# Shaping a nanobody against a DUF6941 family protein

The starting design is a 117-residue nanobody modelled against a DUF6941 family protein from an unclassified Thioalkalivibrio.

Target sequence: MPANPKTPRLGDLLICDDVRLEADGRYSLMGVYPGSVVTVHQLPTIISQLAFCFRFSGVTPTTKADFVFRSPDGHEARPISANPLQAPPETEEAIYIVHAAPLQVSQPGEHRIFIKASTHILETSFRIAQPK

Starting nanobody: QVQLVESGGGLVQAGGSLRLSCAASGIIFSEVILAWYRQDPGKQRALVARIYLAGGTNYDDSVKGRFTISRDNAKNTVHLQMNSLKPEDTAVYYCNAREVFSGPAYWGQGTQVTVSS

Backbone model:
Amino acid sequence: MPANPKTPRLGDLLICDDVRLEADGRYSLMGVYPGSVVTVHQLPTIISQLAFCFRFSGVTPTTKADFVFRSPDGHEARPISANPLQAPPETEEAIYIVHAAPLQVSQPGEHRIFIKASTHILETSFRIAQPK
Amino acid sequence: QVQLVESGGGLVQAGGSLRLSCAASGIIFSEVILAWYRQDPGKQRALVARIYLAGGTNYDDSVKGRFTISRDNAKNTVHLQMNSLKPEDTAVYYCNAREVFSGPAYWGQGTQVTVSS
């Protein structure tokens, strides 16, 4: 009997200024925002550096995935596509790096990210906040 | 073809409760954002409650704590539990579904809710 297919599960989201791929297949996360909260000085603004590290487990997708960012008022940015980083198949983990900048933001609060990976749609979120 | 069919509206006294239901067909229900809107005469439709794919919710301030949106992906239904109803809640309520990656929004025909004092 065939095994039941597993569904991809999305791990904790890491948000940073930039991601650099290293020559040896590792990657570096630069300026990670704690708690998935992106702070901005003013709204509206354009965030000039912003990258997202998405980690999937259970099912390791090997194909392009699409990412849609949705603001609290319902505005959706153009989809961004990314291929997963190469990883050994036995890891059962897939990593997608999405460079989202320049990102126009006009509202504080919870911004949602919808992800289409293979035949699955997943959702996560992050917050945009102003320091007081 | 996409169809959204609302039910559960009607006449109720202030302080009472109603549960609105919306049955969907012709869409992949687990892949849509679902919402309830209301429309007052002469006004544009206004958001009442929204529920996202993973179950996160958003409510208009006037209904927080009184209304609860929920979804049942197995039955392709979305519900609005309306408690502690007020005459100001009188409106036509519309079910709304929006696909994330291909854009269109779909609307039901609406169900009347009337709250008498």
């Amino acid at each position: 009997m065939p095994a039941n297919p597993k569904t991809p599960r999305l791990g904790d989201l890491l948000i940073c200024d930039d991601v650099r791929l290293e020559a040896d297949g590792r990657y570096s996360l630069m300026g990670v925002y704690p708690g998935s909260v992106v702070t901005v000085h003013q709204l509206p603004t354009i965030i000039s550096q912003l990258a997202f590290c998405f980690r999937f487990s259970g099912v390791t997708p090997t194909t392009k995935a699409d990412f849609v960012f949705r603001s609290p008022d319902g505005h959706e940015a153009r989809p961004i596509s990314a291929n997963p980083l190469q990883a050994p198949p036995e890891t059962e983990e897939a990593i997608y790096i999405v460079h989202a900048a320049p990102l126009q933001v006009s509202q504080p609060g919870e911004h949602r990210i919808f992800i289409k990976a293979s035949t699955h749609i997943l959702e996560t979120s992050f917050r945009i906040a102003q320091p007081k | 073809q996409v169809q959204l069919v609302e039910s559960g509206g009607g006449l109720v006294q202030a302080g009472g409760s109603l549960r609105l239901s919306c049955a969907a067909s012709g869409i992949i229900f687990s892949e849509v954002i679902l919402a309830w809107y209301r429309q007052d005469p002469g006004k544009q439709r206004a958001l009442v409650a929204r529920i996202y794919l993973a179950g996160g919710t958003n409510y208009d301030d006037s209904v927080k704590g009184r209304f609860t949106i929920s979804r049942d992906n197995a039955k392709n239904t979305v519900h609005l539990q309306m408690n502690s109803l007020k005459p100001e809640d009188t409106a036509v309520y519309y079910c709304n579904a929006r696909e994330v990656f291909s854009g269109p929004a779909y609307w039901g025909q609406g169900t009347q809710v009337t709250v008498s004092s």

Structures and outcomes here are computed rather than measured, with each edit's effect inferred from how a structure prediction model rates the interface. Numbering runs sequentially along each chain, not by an antibody scheme.

The nanobody lays its three binding loops, the CDRs, across the target's strands around Phe114. In CDR1, Glu31 rests on target Ile121, and Ile33 on Arg70 and Phe114. In CDR2, Tyr52 and Leu53 also meet Phe114, while the backbone of Leu53 and Ala54 hydrogen-bonds to target Glu123. In CDR3, Val100 and Phe101 cover target Val68 and Phe114, and Arg98 forms a salt bridge with Glu76 in a target loop. Binder Arg50 and Arg98 both lie near the like-charged target Arg70.

Each round edits the best design so far, called the parent, and is compared with it.

## Round 1: Ala54Glu and Arg98Tyr

With Ala54Glu in CDR2 and Arg98Tyr in CDR3, the design ranks far lower. In the parent, Ala54 hydrogen-bonds to target Glu123 and Arg98 pairs with target Glu76; the variant cannot be placed reliably. An acid beside Glu123 or the loss of the salt bridge could be responsible, but this round cannot separate them.

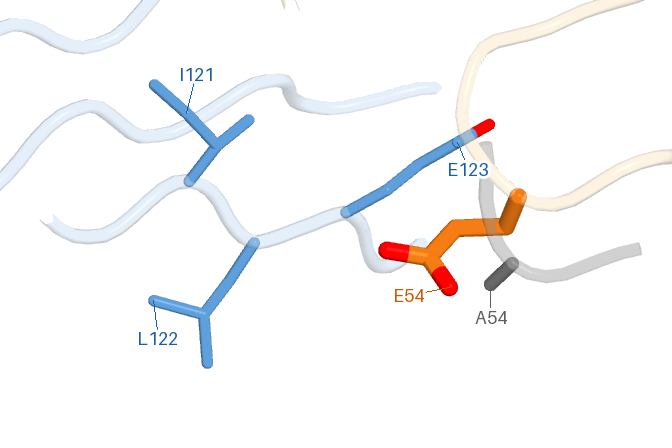
Ala54Glu beside target Ile121, Leu122 and Glu123, with the old side chain gray, the new one orange and target residues blue. Only one of the repeated predictions is pictured each time, with dashes for its possible hydrogen bonds; only those that persist from model to model count as bonds in the text.

## Round 2: Arg98His

Arg98His ranks higher and becomes the parent. Histidine replaces the salt bridge to target Glu76 with a hydrogen bond and packing against the same residue. Shorter and mostly neutral, it probably helps by keeping this partner while easing repulsion from target Arg70. Elsewhere, binder Glu31 gains packing and a salt bridge with target Lys116.

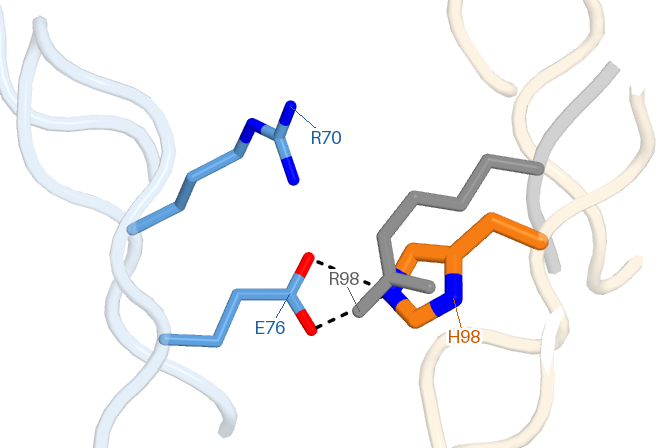
Arg98His with target Arg70 and Glu76.

## Round 3: Val100Ile

Val100Ile, in CDR3, ranks lower. Isoleucine keeps valine's contacts with target Val68 and Phe114 and also reaches Glu76. The extra methyl group may crowd the site or sit poorly against that acid, so an added contact need not be a gain.

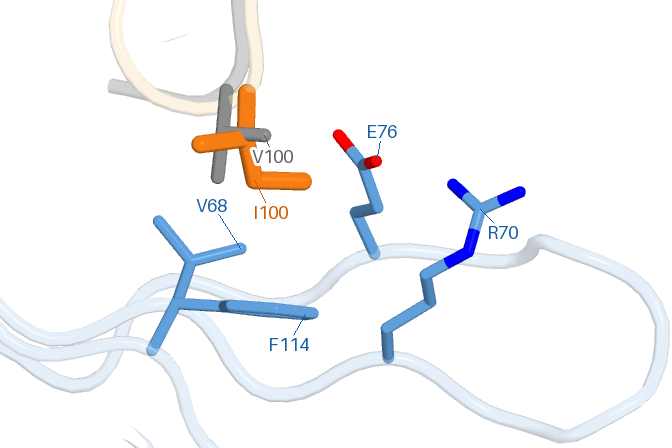
Val100Ile among target Val68, Arg70, Glu76 and Phe114.

## Round 4: Ser30Pro and Ala105Asp

Together, Ser30Pro in CDR1 and Ala105Asp in CDR3 rank higher, and both are carried forward. Position 30 only grazes target Ile121 before and after, and position 105 makes no lasting contact, so the contacts do not explain the gain. Proline might stiffen its loop, or aspartate might suit a target face rich in basic residues, but neither edit is tested alone.

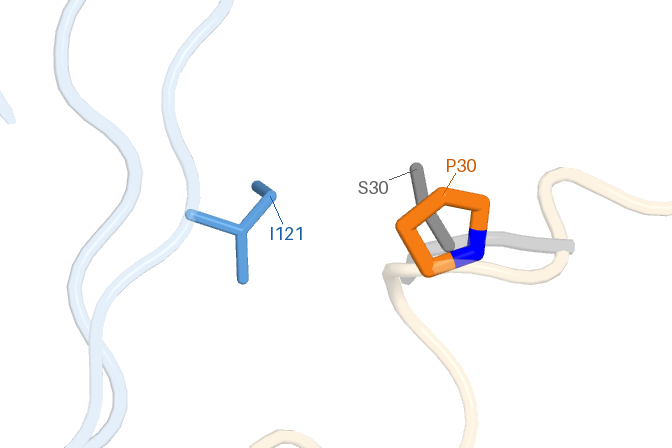
Ser30Pro near target Ile121.

## Round 5: Tyr52Asp

The CDR2 edit Tyr52Asp ranks far lower. Tyrosine lies against target Arg112 and Phe114. Aspartate still touches Phe114 and forms salt bridges with target Arg70 and Arg112, but it brings negative charge close to Glu123, which loses its hydrogen bond to binder Leu53. The new ion pairs apparently cannot make up for the missing ring and the disturbance next door.

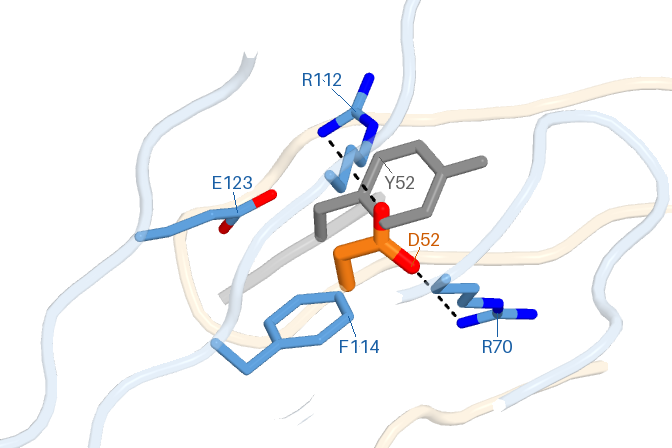
Tyr52Asp with target Arg70, Arg112, Phe114 and Glu123.

## Round 6: Tyr52Ile

Tyr52Ile also ranks far below the parent. The prediction settles on no dependable arrangement, so there are no new contacts to read. Hydrophobicity alone seems insufficient: a branched side chain probably cannot reproduce the broad, flat surface tyrosine offers target Arg112 and Phe114.

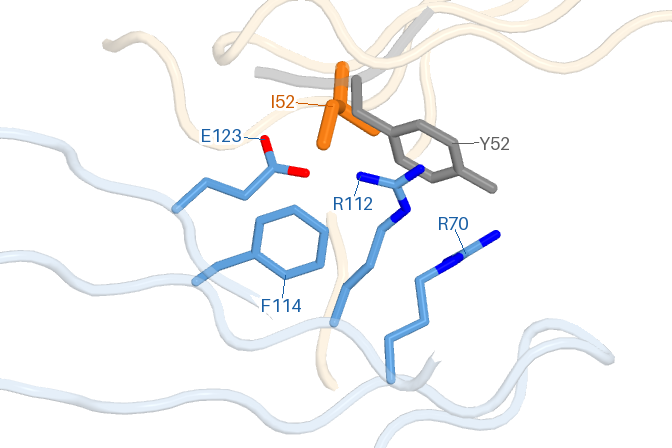
Tyr52Ile laid onto the parent's pose, near target Arg70, Arg112, Phe114 and Glu123.

## Round 7: Leu53Arg

Leu53Arg drops the design far down the ranking. This CDR2 leucine nestles against target Phe114 and Ile121 while its backbone bonds to Glu123. With arginine, the complex has no trustworthy placement. A long, charged side chain likely suits this nonpolar patch poorly, even with an acid nearby.

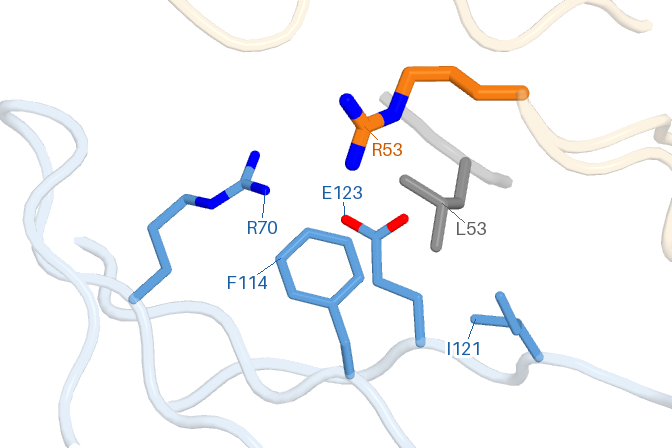
Leu53Arg with target Arg70, Phe114, Ile121 and Glu123.

## Round 8: Ala54Glu and His98Arg

Combining Ala54Glu with the reversion His98Arg ranks far lower. Glu54 retains alanine's backbone hydrogen bond and packing with target Glu123. Arg98 regains its salt bridge to target Glu76 but again approaches Arg70, and binder Glu31 loses its hold on target Lys116. Each edit places a charge near its like, so either could contribute.

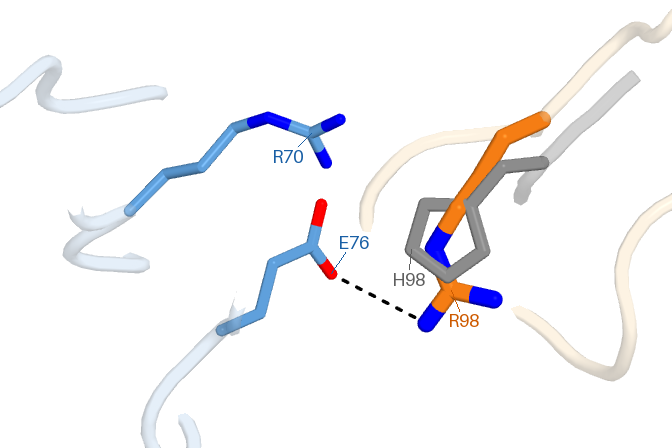
His98Arg with target Arg70 and Glu76.

## Round 9: Glu31Asp

Glu31Asp, in CDR1, leaves the ranking about level, and the parent keeps glutamate. The shorter acid still touches target Ile121 but gives up the packing and salt bridge with Lys116. Binder Ala54 also stops packing against target Glu123. That so little changes suggests the Lys116 bridge is dispensable, as surface ion pairs often are.

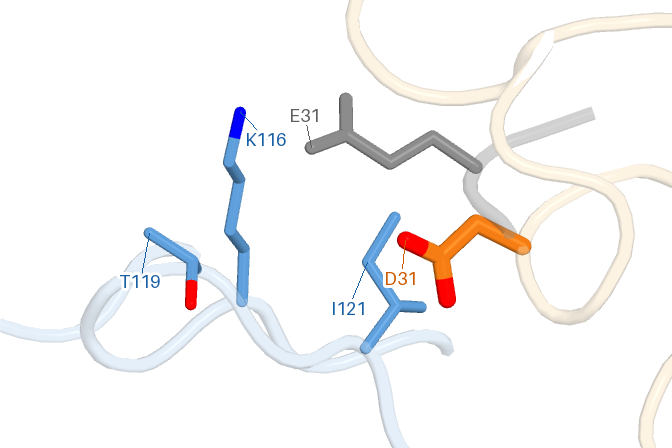
Glu31Asp near target Lys116, Thr119 and Ile121.

## Round 10: Tyr52His

With Tyr52His, the design ranks far lower. Histidine preserves the contacts with target Arg112 and Phe114 and adds a hydrogen bond to Arg112, while binder Phe101 loses touch with target Ile121. These changes hardly explain so large a fall. Taken with aspartate and isoleucine, the result suggests that the site prefers tyrosine's larger aromatic ring.

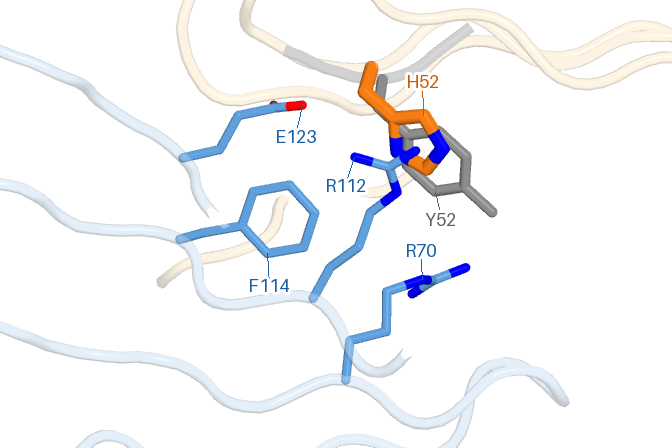
Tyr52His among target Arg70, Arg112, Phe114 and Glu123.

## Round 11: Val100Thr

Val100Thr ranks far lower, and its position on the target is uncertain. Threonine has nearly valine's shape but swaps a methyl for a hydroxyl, which is presumably costly to bury against target Val68 and Phe114. Given the isoleucine result, this position appears sensitive to both size and polarity.

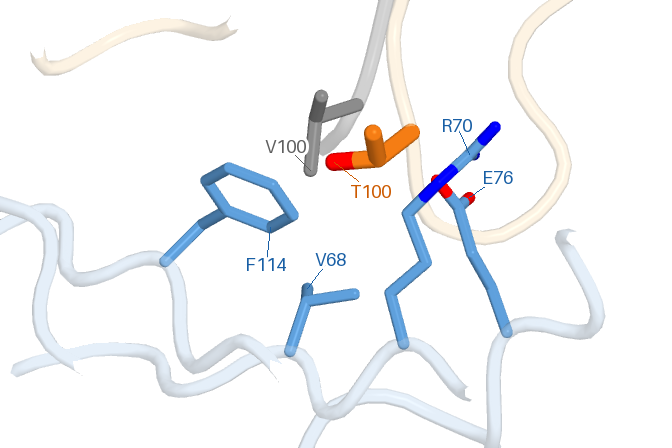
Val100Thr laid onto the parent's pose, with target Val68, Arg70, Glu76 and Phe114.

## Round 12: Glu31Phe

The design carrying Glu31Phe ranks far below the parent. Phenylalanine keeps the contact with target Ile121 and loses those with Lys116. Aspartate does the same without a clear penalty, so the missing salt bridge cannot by itself explain the drop. The ring's bulk or the removal of negative charge may matter more.

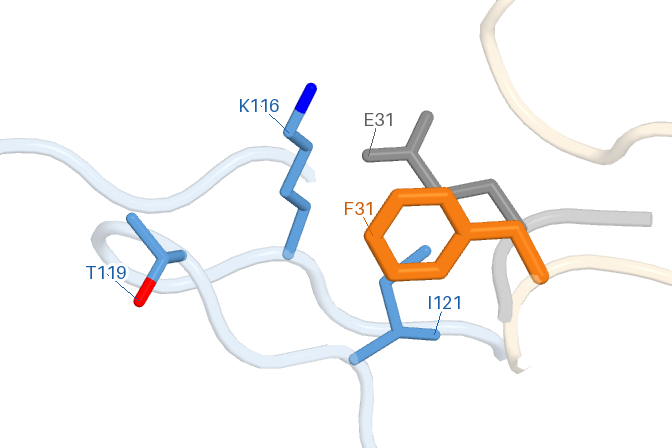
Glu31Phe near target Lys116, Thr119 and Ile121.

## Round 13: His98Arg

His98Arg, this time alone, ranks far lower. Arginine lies against target Glu76 and forms a salt bridge with it, but returns positive charge to the vicinity of Arg70. Binder Phe101 also loses contact with target Ile121. This supports the repulsion proposed in round 2. It also shows that the reversion could account for round 8, leaving the effect of Ala54Glu unresolved.

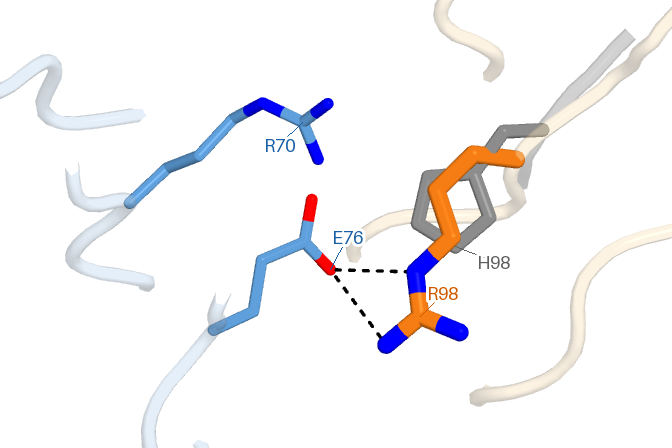
His98Arg beside target Arg70 and Glu76.

## Round 14: Pro104Arg

Pro104Arg, in CDR3, ranks higher and is carried forward. Neither residue touches the target consistently, and binder Phe101 loses its contact with target Ile121, so the contacts offer no explanation. Replacing proline may let the loop settle differently. The gain also suggests that losing this Ile121 contact is not what drives the drops in rounds 10 and 13.

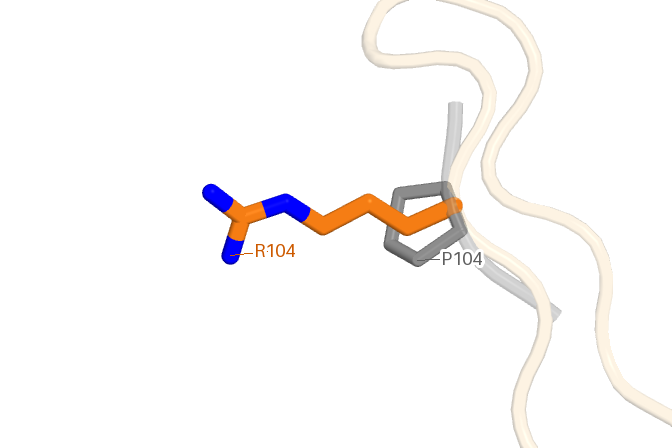
Pro104Arg, with no target residue close enough to be drawn.

## Round 15: Phe101Tyr

Phe101Tyr, also in CDR3, ranks far lower. The parent's phenylalanine fits among target Asp66, Val68, Phe114, Ile115 and Lys116, whereas the tyrosine variant yields no reliable complex. The only addition is a hydroxyl, which may find neither room nor a hydrogen-bond partner at the ring's tip.

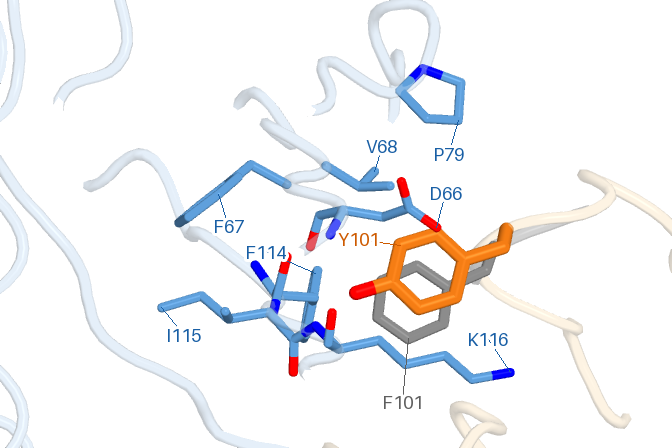
Phe101Tyr laid onto the parent's pose, with target residues including Asp66, Val68, Phe114, Ile115 and Lys116.

## Round 16: Phe101Ile

With Phe101Ile, the design ranks lower. Isoleucine keeps target Lys116, touches Ile121 and makes a backbone hydrogen bond to Arg78, but leaves Asp66, Val68, Phe114 and Ile115. Packing also disappears between binder Val100 and target Val68, and between binder Ala54 and target Glu123. The smaller, branched side chain seems unable to fill the ring's place.

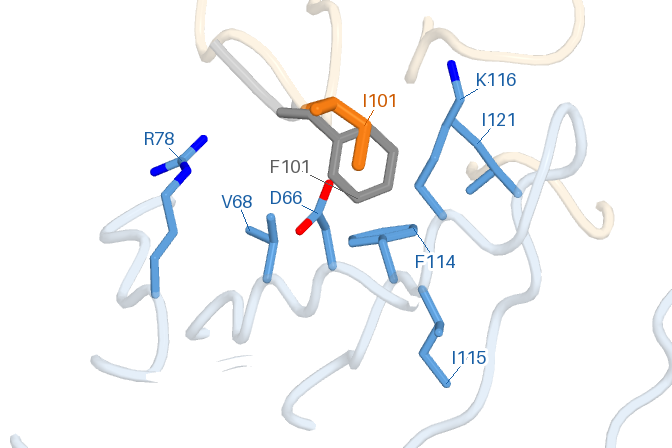
Phe101Ile with target residues including Val68, Arg78, Phe114, Lys116 and Ile121.

## Round 17: Leu53Val

Leu53Val ranks below the parent. Valine retains the contact with target Phe114 and the backbone bond to Glu123, and both it and binder Phe101 now touch target Ile121. No lost contact explains the result. Valine branches closer to the backbone than leucine and may fit the patch less well.

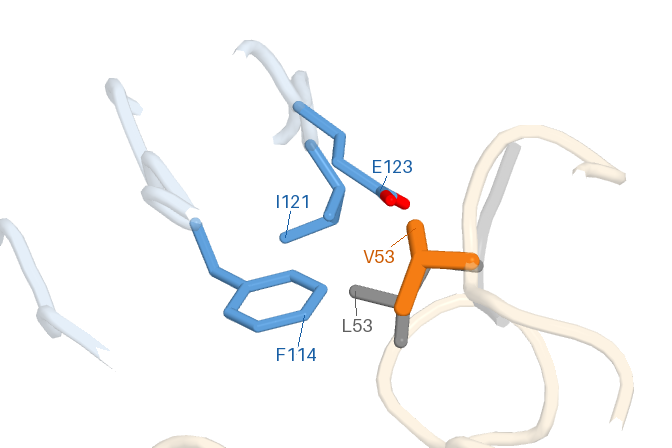
Leu53Val with target Phe114, Ile121 and Glu123.

## Round 18: Ala54Pro

Ala54Pro ranks far lower. Proline still rests against target Glu123, and binder Phe101 regains target Ile121, but the backbone hydrogen bond from position 54 to Glu123 is gone. Proline has no amide hydrogen to donate and restricts the loop's shape, which together offer a likely explanation.

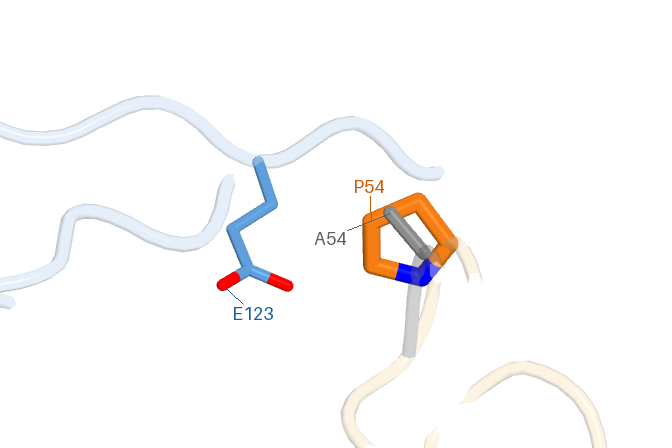
Ala54Pro beside target Glu123.

## The final design and what the target wants

The best design comes from round 14 and ranks far higher than the start. It carries Ser30Pro, Arg98His, Pro104Arg and Ala105Asp, and its interface is predicted with confidence.

Final nanobody: QVQLVESGGGLVQAGGSLRLSCAASGIIFPEVILAWYRQDPGKQRALVARIYLAGGTNYDDSVKGRFTISRDNAKNTVHLQMNSLKPEDTAVYYCNAHEVFSGRDYWGQGTQVTVSS

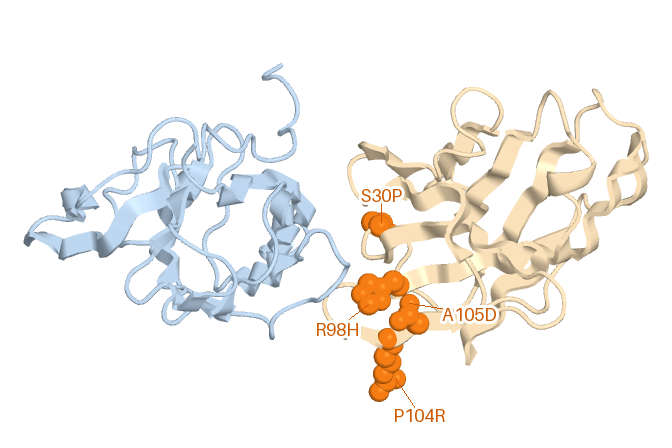
The whole final complex, with the target pale blue, the binder pale orange and side chains that differ from the start as orange spheres.

The predictions favor a closely fitted hydrophobic cluster around target Phe114 and Val68. On the binder, that means tyrosine's broad ring at 52, leucine at 53, a compact nonpolar valine at 100 and an unsubstituted phenyl ring at 101. Ile33 belongs to this cluster too, although it is untested.

Around the cluster, they favor a CDR2 backbone able to hydrogen-bond to target Glu123, with alanine at 54. They also favor histidine at 98 to meet target Glu76, and an acid of either length at 31. Arg104 and the Pro30 and Asp105 pair help for reasons the contacts do not reveal.

The changes to avoid, according to the predictions, are arginine at 53 or 98, proline at 54, phenylalanine at 31, and added hydroxyls at 100 or 101. Even conservative swaps within the cluster rank lower, including those that gain a contact.